# Reshaping a nanobody's interface with a bacterial antitoxin

The starting design was a 122-residue nanobody modelled against the helices and an intervening loop of its target, a toxin-antitoxin system antitoxin subunit from unclassified Ignavibacteria. All structures here were predicted, and all binding outcomes were computed from them rather than measured.

Target sequence: MSKEIIAEKIDLILESISIIHERMSKINSADQFVSSPFGIMLLDSIVIRLQIIGEQTKGIDKLDKLLLPKFPSVEWNKIMRLRDLISHHYEDIDYEDIDYEIVFQICKNELPRLTNELQKIKLELRDT

Starting nanobody: EVQLQASGGGLVQAGGSLRLSCAASGSVDQLDTIAWYRQSPGKERELVAKSVLGRIRYADSVKGRFTISNDAAKNTVDLQMNSLKPEDTAVYYCNAGYLDYGASGIRLVSVWGQGTQVTVSS

In silico complex, binder last:
């Protein structure tokens, strides 16, 4: 029961990463996020997918608190806190926009490792 | 709330170094964002360096010369400035943010230290 729900949550995260990858393929630099209305729309779309990733990660951790710590190459708590930071940047009128260069860095440099670790978790869930 | 107290500014010759610090009233390890900004006379405040959950961005004009960090032993937010140039002359401000998880929801708290003058002579 929990393993099946966790696997479904992993699949939602992997889908969101795939969508982010497609969106990222339309630009070459972080500055393109803010240089046009199209870039701003891409940034907003990617940010929503990062929020989904954080939310599903929280859901996995809630169902099995011992699972994610077995895979420490990913900073799972920072992924979950990123979702909260993004959410409050968009809701509070007094805060600056989320740093689009940092969004670009996360998407380019960190999502491949997250993909690899999630695939390892799925294999472990099948074997147990 | 966290409060920040800045220090470490001063007068330095071009090519020299300074380390700016902001003492935090709470643990620096609980800060989700840290940043340094600067403002020269007649100009708008500009970002110098920012860290969001440990992911760091530098302004192009300071890349390779400045380093943002936390010092847990001193409980400070720091900016190490090397190879200083006259154009680095400005008032520098530290900023920090953290998520406050309360009964009525999550709130992002953003706090500023006072400015500290850095003057780089040729």
């Amino acid at each position: 029961m929990s393993k099946e729900i966790i696997a479904e949550k992993i699949d939602l995260i992997l889908e969101s990463i795939s969508i982010i990858h497609e969106r990222m393929s339309k630009i070459n630099s972080a500055d393109q996020f803010v240089s046009s209305p199209f870039g701003i729309m891409l940034l907003d779309s990617i940010v929503i997918r990062l929020q989904i990733i954080g939310e599903q990660t929280k859901g996995i951790d809630k169902l099995d608190k011992l699972l994610l710590p077995k895979f420490p190459s990913v900073e799972w708590n920072k992924i979950m806190r990123l979702r909260d930071l993004i959410s409050h940047h968009y809701e509070d009128i007094d805060y600056e926009d989320i740093d689009y260069e940092i969004v670009f860095q996360i998407c380019k440099n960190e999502l491949p490792r997250l993909t690899n670790e999630l695939q390892k978790i799925k294999l472990e869930l099948r074997d147990t | 709330e966290v409060q920040l107290q800045a220090s470490g500014g001063g007068l330095v010759q071009a090519g020299g170094s300074l380390r700016l610090s902001c003492a935090a009233s709470g643990s620096v390890d609980q800060l989700d964002t840290i940043a340094w900004y600067r403002q020269s006379p007649g100009k708008e405040r500009e970002l110098v360096a920012k860290s969001v959950l440990g992911r760091i961005r530098y302004a192009d004009s300071v890349k390779g010369r400045f380093t943002i960090s936390n010092d847990a032993a001193k409980n400070t937010v720091d900016l190490q400035m090397n190879s200083l140039k006259p154009e680095d002359t400005a008032v520098y401000y530290c900023n920090a943010g953290y998520l406050d998880y309360g009964a009525s929801g999550i709130r992002l708290v953003s706090v500023w230290g006072q400015g500290t003058q850095v003057t780089v002579s040729s």

Numbering runs sequentially along each chain and follows no antibody scheme. In the binder's CDR1, D32 formed a salt bridge with target R81 and touched target L85. In CDR2, L53 nestled among target K78, R81, L82 and L85, while V52, R55, I56 and R57 met the target helix running from E101 to E110. In CDR3, L99, Y101, I106 and L108 lay along the target stretch from R81 to H89.

Each step was built on, and compared with, the best design so far, called the baseline.

## Step 1: D32I and L53N

Introducing D32I and L53N sharply lowered the predicted affinity. Binder D32 had paired with target R81, and binder L53 had rested against target L82 and L85. The variant could not be placed reliably, so its contacts were unknown. Removing a charge and making a hydrophobic contact polar could each have hurt, and neither change was kept.

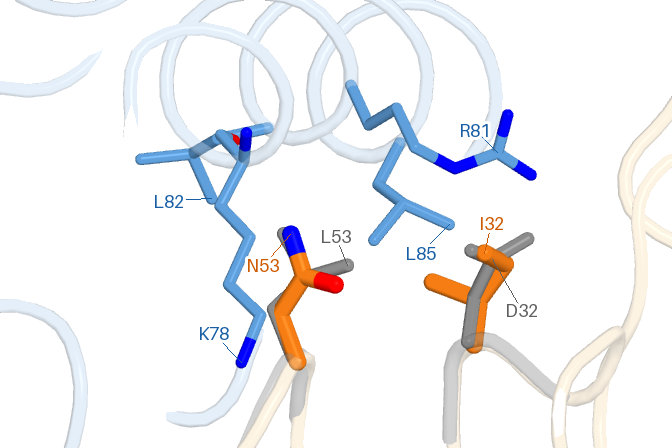
L53N and D32I laid onto the earlier pose, with old side chains in gray, new ones in orange and target K78, R81, L82 and L85 in blue. In every panel, a dashed line is a polar contact in that particular model; the description keeps to bonds found in a majority of the models.

## Step 2: Q30E and R55I

The Q30E and R55I variant was predicted to bind more tightly than the baseline. Binder R55 had formed a salt bridge with target E110, but close to the positive target K78. Isoleucine lay against target I102, Q105 and I106, and binder R57 gained contact with target D99. Less repulsion and more hydrophobic packing probably outweighed the lost bridge, although Q30E, which made no stable contact, was not tested separately. Both changes were carried forward.

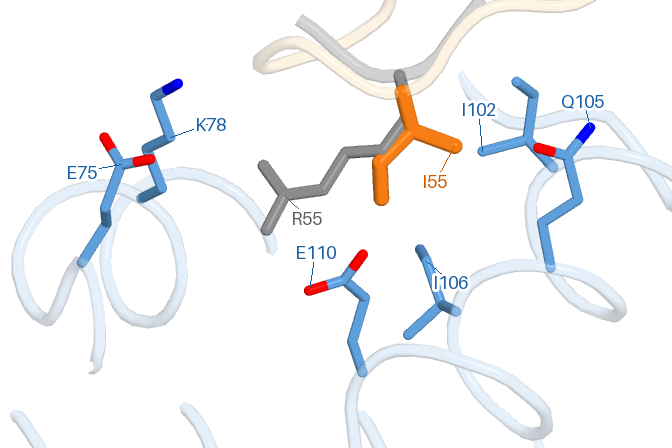
R55I with target K78, I102, Q105, I106 and E110.

## Step 3: T33I and I55W

The modelled interaction benefited from T33I and I55W. Tryptophan kept the isoleucine's partners and also reached target K78, L82 and E110, hydrogen bonding to the last. Its broad ring and polar NH seemed well suited to this partly greasy, partly charged patch. Binder I33 only grazed target L85 and D97, and binder K50 lost a salt bridge with target D99. Both changes entered the baseline.

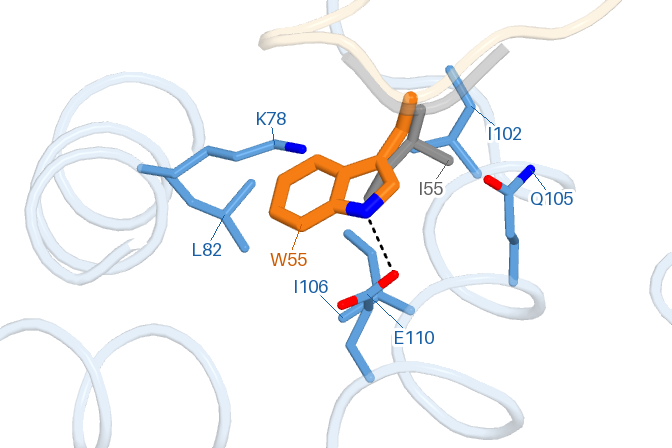
I55W with target K78, L82, I102, Q105, I106 and E110.

## Step 4: K50N and V52N

Taken as a pair, K50N and V52N were expected to weaken binding greatly. Binder K50 had hydrogen bonded to the target backbone at E96 and D97, and binder V52 had leaned on target I102. No dependable binding arrangement emerged. Asparagine may have been too short to replace the lysine or too polar to replace the valine, and the baseline stood.

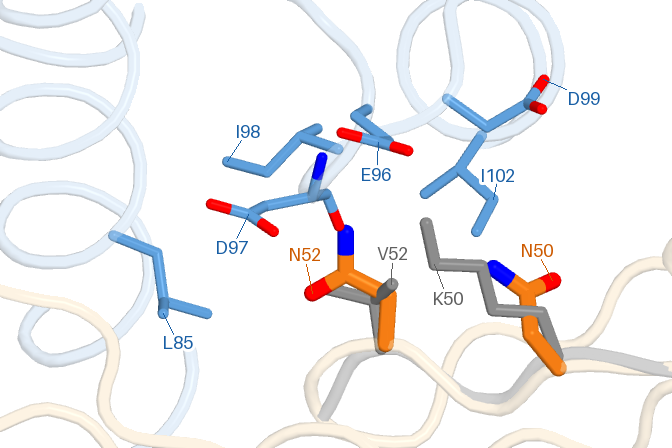
K50N and V52N laid onto the earlier pose, with target E96, D97, I98, D99 and I102.

## Step 5: L53P and R57K

Introducing L53P and R57K greatly reduced the computed affinity and left the binder's placement uncertain. Binder L53 had made a backbone hydrogen bond to target K78, and binder R57 had formed salt bridges with target D99 and E101. Proline lacks a backbone NH and may have distorted the loop, while lysine spans neighbouring acids less readily than arginine. Both changes were dropped.

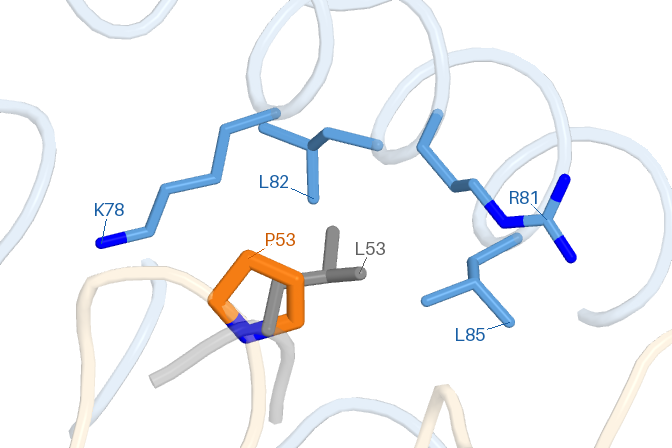
L53P laid onto the earlier pose, with target K78, R81, L82 and L85.

## Step 6: L99Y and R107Q

The L99Y and R107Q variant was predicted to bind far less tightly. Binder L99 had touched target R81, D84 and L85, whereas tyrosine met target D84 and S87 and hydrogen bonded to the D84 backbone. The nanobody shifted, perhaps to accommodate the ring, and its L53 lost both the bond to target K78 and contact with target L82. Binder position 107 only brushed target H88 in either form. The pair was discarded.

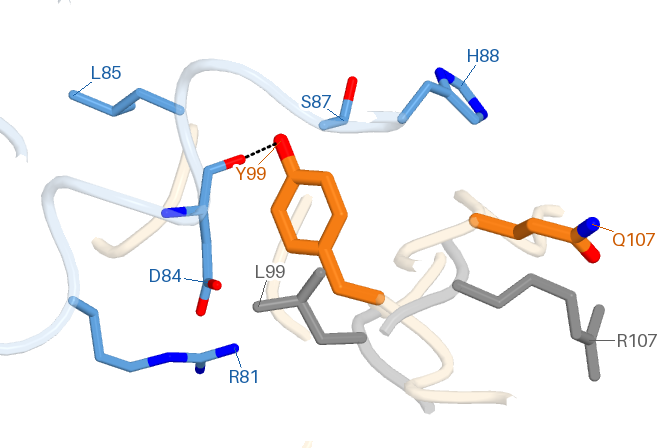
L99Y and R107Q with target R81, D84, L85, S87 and H88.

## Step 7: V52A and G54D

The modelled interaction suffered with V52A and G54D. Binder V52 had sat against target I102, which the smaller alanine scarcely reached. Binder D54, like the glycine before it, only skimmed target K78 and formed no salt bridge. The variant apparently gave up packing for little return, and the baseline was unchanged.

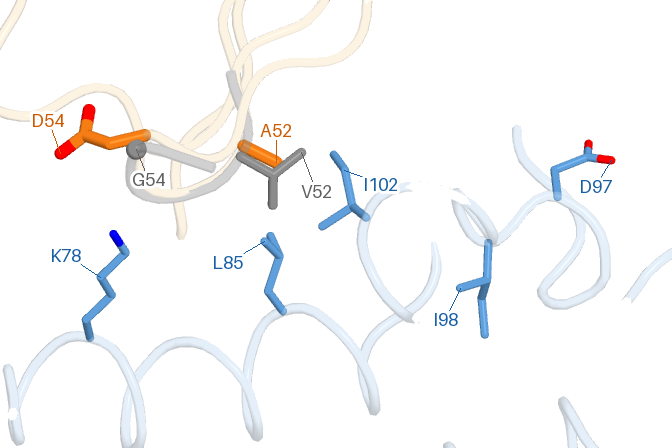
V52A and G54D with target K78, L85, D97, I98 and I102.

## Step 8: G97K and S110N

Taken together, G97K and S110N were expected to tighten binding. Where glycine had made no lasting contact, binder K97 formed a salt bridge with target D97, a plausible gain beside such an acidic loop. Binder position 110 still had no steady partner. Elsewhere, binder E30 paired with target R81 and binder L108 met target H89, while binder W55 and I106 lost touch with target L82 and D84, respectively. Both changes were carried forward.

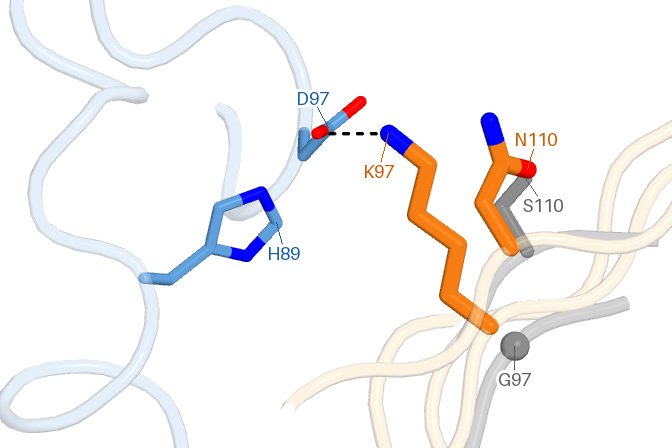
G97K and S110N with target H89 and D97.

## Step 9: L53G and L99V

Introducing L53G and L99V cut the predicted affinity steeply, and the variant found no convincing position on the target. Glycine removed the side chain that had lain among target K78, R81, L82 and L85, and valine shortened the one against target D84 and L85. Lost packing was a likely cause, and both leucines stayed.

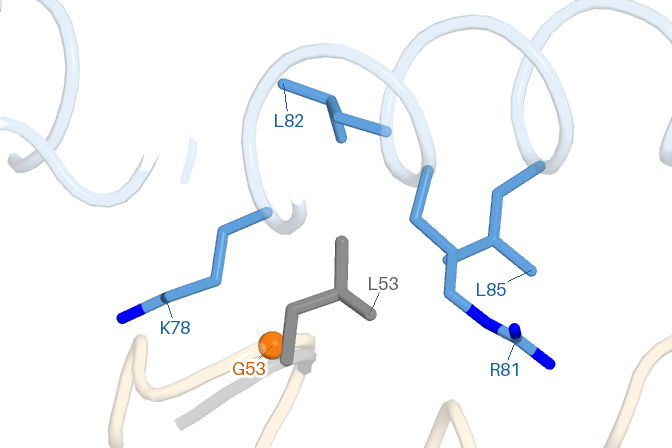
L53G laid onto the earlier pose, with target K78, R81, L82 and L85.

## Step 10: D32T and L53W

The D32T and L53W variant was computed to bind much more weakly than the baseline. Its placement was too uncertain to reveal new contacts. Threonine lacked the charge that binder D32 had offered target R81, and tryptophan may have been too bulky for the leucine's place beside target L82 and L85. Neither change was adopted.

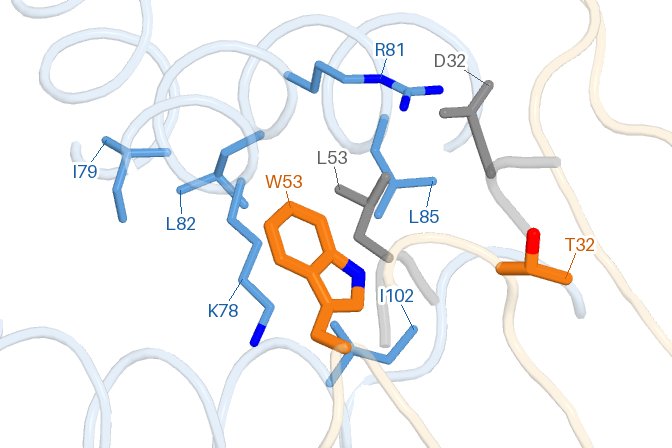
L53W and D32T with target K78, I79, R81, L82, L85 and I102.

## Step 11: I33H and L53I

The predicted interaction suffered badly with I33H and L53I. Binder H33 preserved the packing against target L85 and D97 and added a hydrogen bond to the latter's backbone. Binder I53 kept the leucine's neighbours but lost the backbone bond to target K78, possibly because isoleucine branches closer to the main chain. Binder E30 and W55 also parted from target R81 and Q105, respectively. The baseline held.

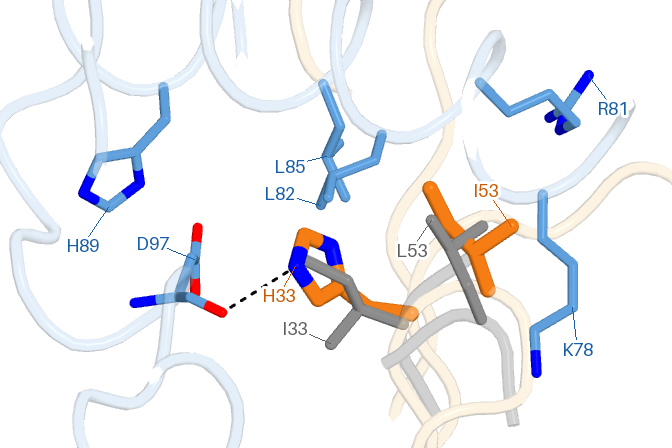
L53I and I33H with target K78, R81, L82, L85 and D97.

## Step 12: V52I and L99H

As a pair, V52I and L99H were expected to loosen binding greatly. Binder I52 retained target I102 but lost target I98. Binder H99 kept target D84 and L85 and added H88, while nearby binder Y101 stopped packing against target D84. A polar ring may have suited the site less well than leucine, but the contacts did not explain so large a drop. Both changes were set aside.

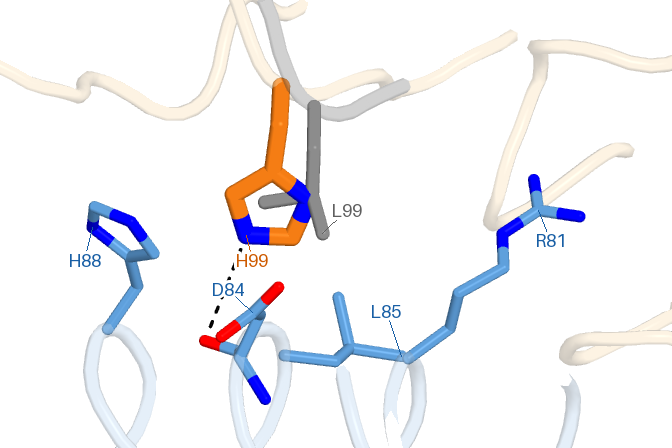
L99H with target R81, D84, L85 and H88.

## Step 13: L99R and I106Q

Introducing L99R and I106Q lowered the modelled affinity. Binder R99 exchanged contact with target L85 for H88 and brought a positive charge close to target R81. Binder Q106 preserved both the packing and the backbone hydrogen bond with target H88. Repulsion and lost hydrophobic contact at the arginine therefore seemed the likelier explanation. Neither change was kept.

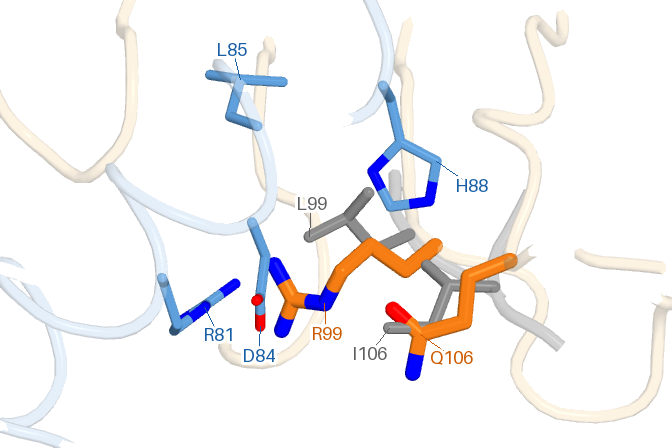
L99R and I106Q with target R81, D84, L85 and H88.

## Step 14: L53M and Y101W

The L53M and Y101W variant was predicted to bind less tightly. Binder M53 kept the backbone bond to target K78 but packed only against target R81 and L82. Binder Y101 had lain against target D84 and hydrogen bonded to it, whereas tryptophan made only glancing contact. Either loss could have mattered, and the baseline remained.

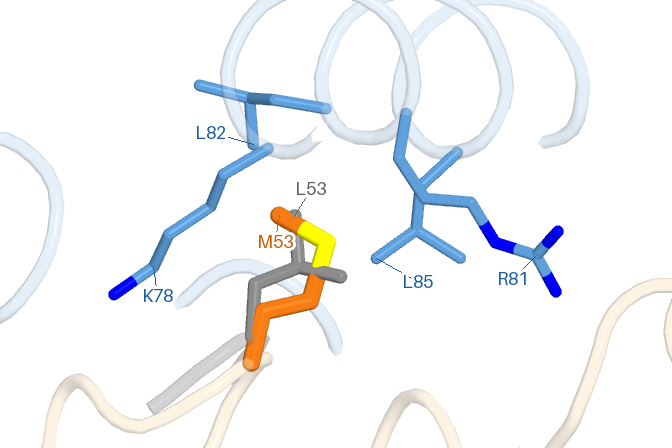
L53M with target K78, R81, L82 and L85.

## Step 15: L99F and Y101R

The computed interaction suffered with L99F and Y101R. Binder F99 retained target D84 and L85 and reached H88, but binder I106 lost its backbone bond to that histidine. Binder R101 gave up the tyrosine's hold on target D84 and sat near the like-charged target R81. Crowding and repulsion may both have contributed, and the pair was dropped.

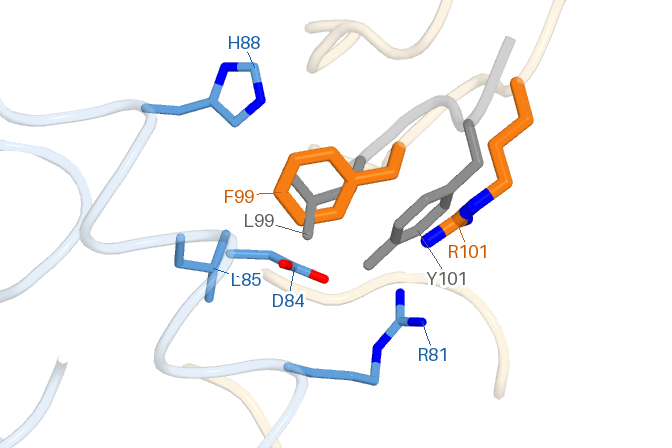
L99F and Y101R with target R81, D84, L85 and H88.

## Step 16: L53S and Y101E

Taken together, L53S and Y101E were expected to make binding far weaker. The small serine hardly reached the target residues that had surrounded binder L53. Glutamate at binder position 101 made no stable contact, perhaps because target D84 repelled it. Binder W55 picked up target I79 and L82, apparently too little to compensate, and neither change was retained.

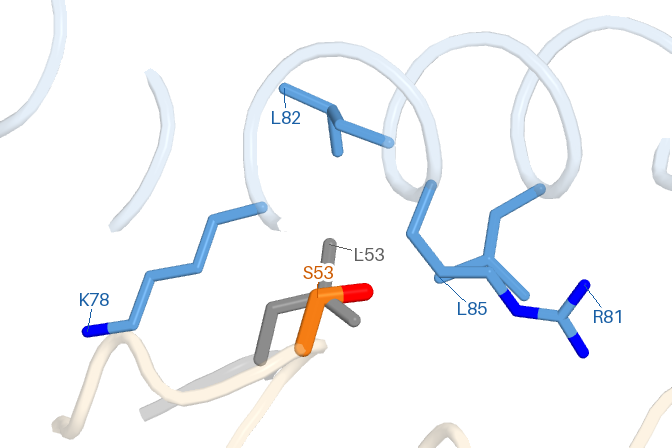
L53S with target K78, R81, L82 and L85.

## Step 17: I106V and L108M

Introducing I106V and L108M left the predicted affinity about the same. Binder V106 still touched target H88, though without the backbone bond, and binder M108 took the leucine's place against target H89. Target R81 lost its bridge to binder E30 but gained contacts with binder L99 and Y101. These exchanges may have balanced out, and the baseline was kept.

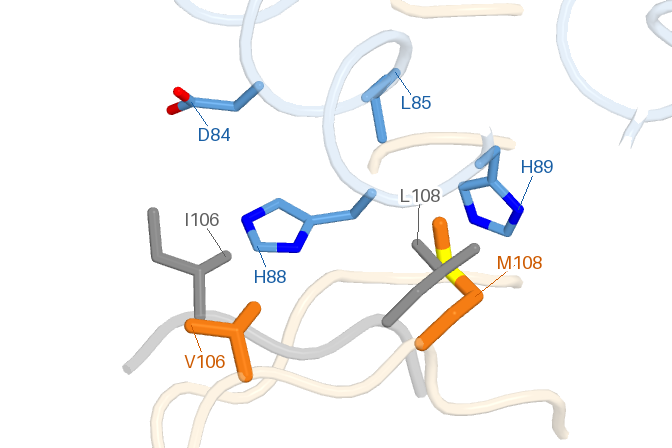
I106V and L108M with target D84, L85, H88 and H89.

## The resulting design

The best design overall came from step 8 and was predicted to bind far more tightly than the start, with a confidently modelled interface. It carried Q30E, T33I, R55W (by way of isoleucine), G97K and S110N.

Final nanobody: EVQLQASGGGLVQAGGSLRLSCAASGSVDELDIIAWYRQSPGKERELVAKSVLGWIRYADSVKGRFTISNDAAKNTVDLQMNSLKPEDTAVYYCNAKYLDYGASGIRLVNVWGQGTQVTVSS

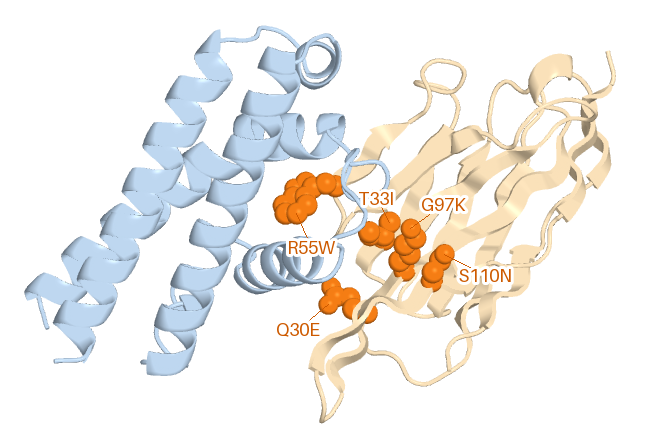
The whole final complex, with the target in pale blue, the binder in pale orange and side chains that differ from the start as orange spheres.

## What this target wants from a binder

Because changes always came in pairs, preferences at single positions remain inferences. The predictions favored leucine at binder position 53, fitted among target K78, R81, L82 and L85 with its backbone hydrogen bond intact, and at binder position 99, against target D84 and L85. Every variant that replaced either leucine fared worse, even with another hydrophobic residue. At binder position 55 they favored a large, uncharged aromatic, with tryptophan covering target I102 and I106 while bonding to target E110. Valine at binder position 52 completed the packing on target I98 and I102.

Around this core, the predictions favored complementary charges. Binder K50, R57 and K97 faced the acidic target stretch from E96 to E101, and binder D32 and E30 faced target R81, although the E30 bridge came and went. Binder Y101 supplied a hydrogen bond to target D84, and binder positions 106 and 108 tolerated a conservative hydrophobic swap beside target H88 and H89.

The predictions disfavored variants that shrank the core side chains or made them polar, put rings at binder positions 53 or 99, removed the acid at binder position 32 or the tyrosine at 101, or placed arginine beside target K78 or R81.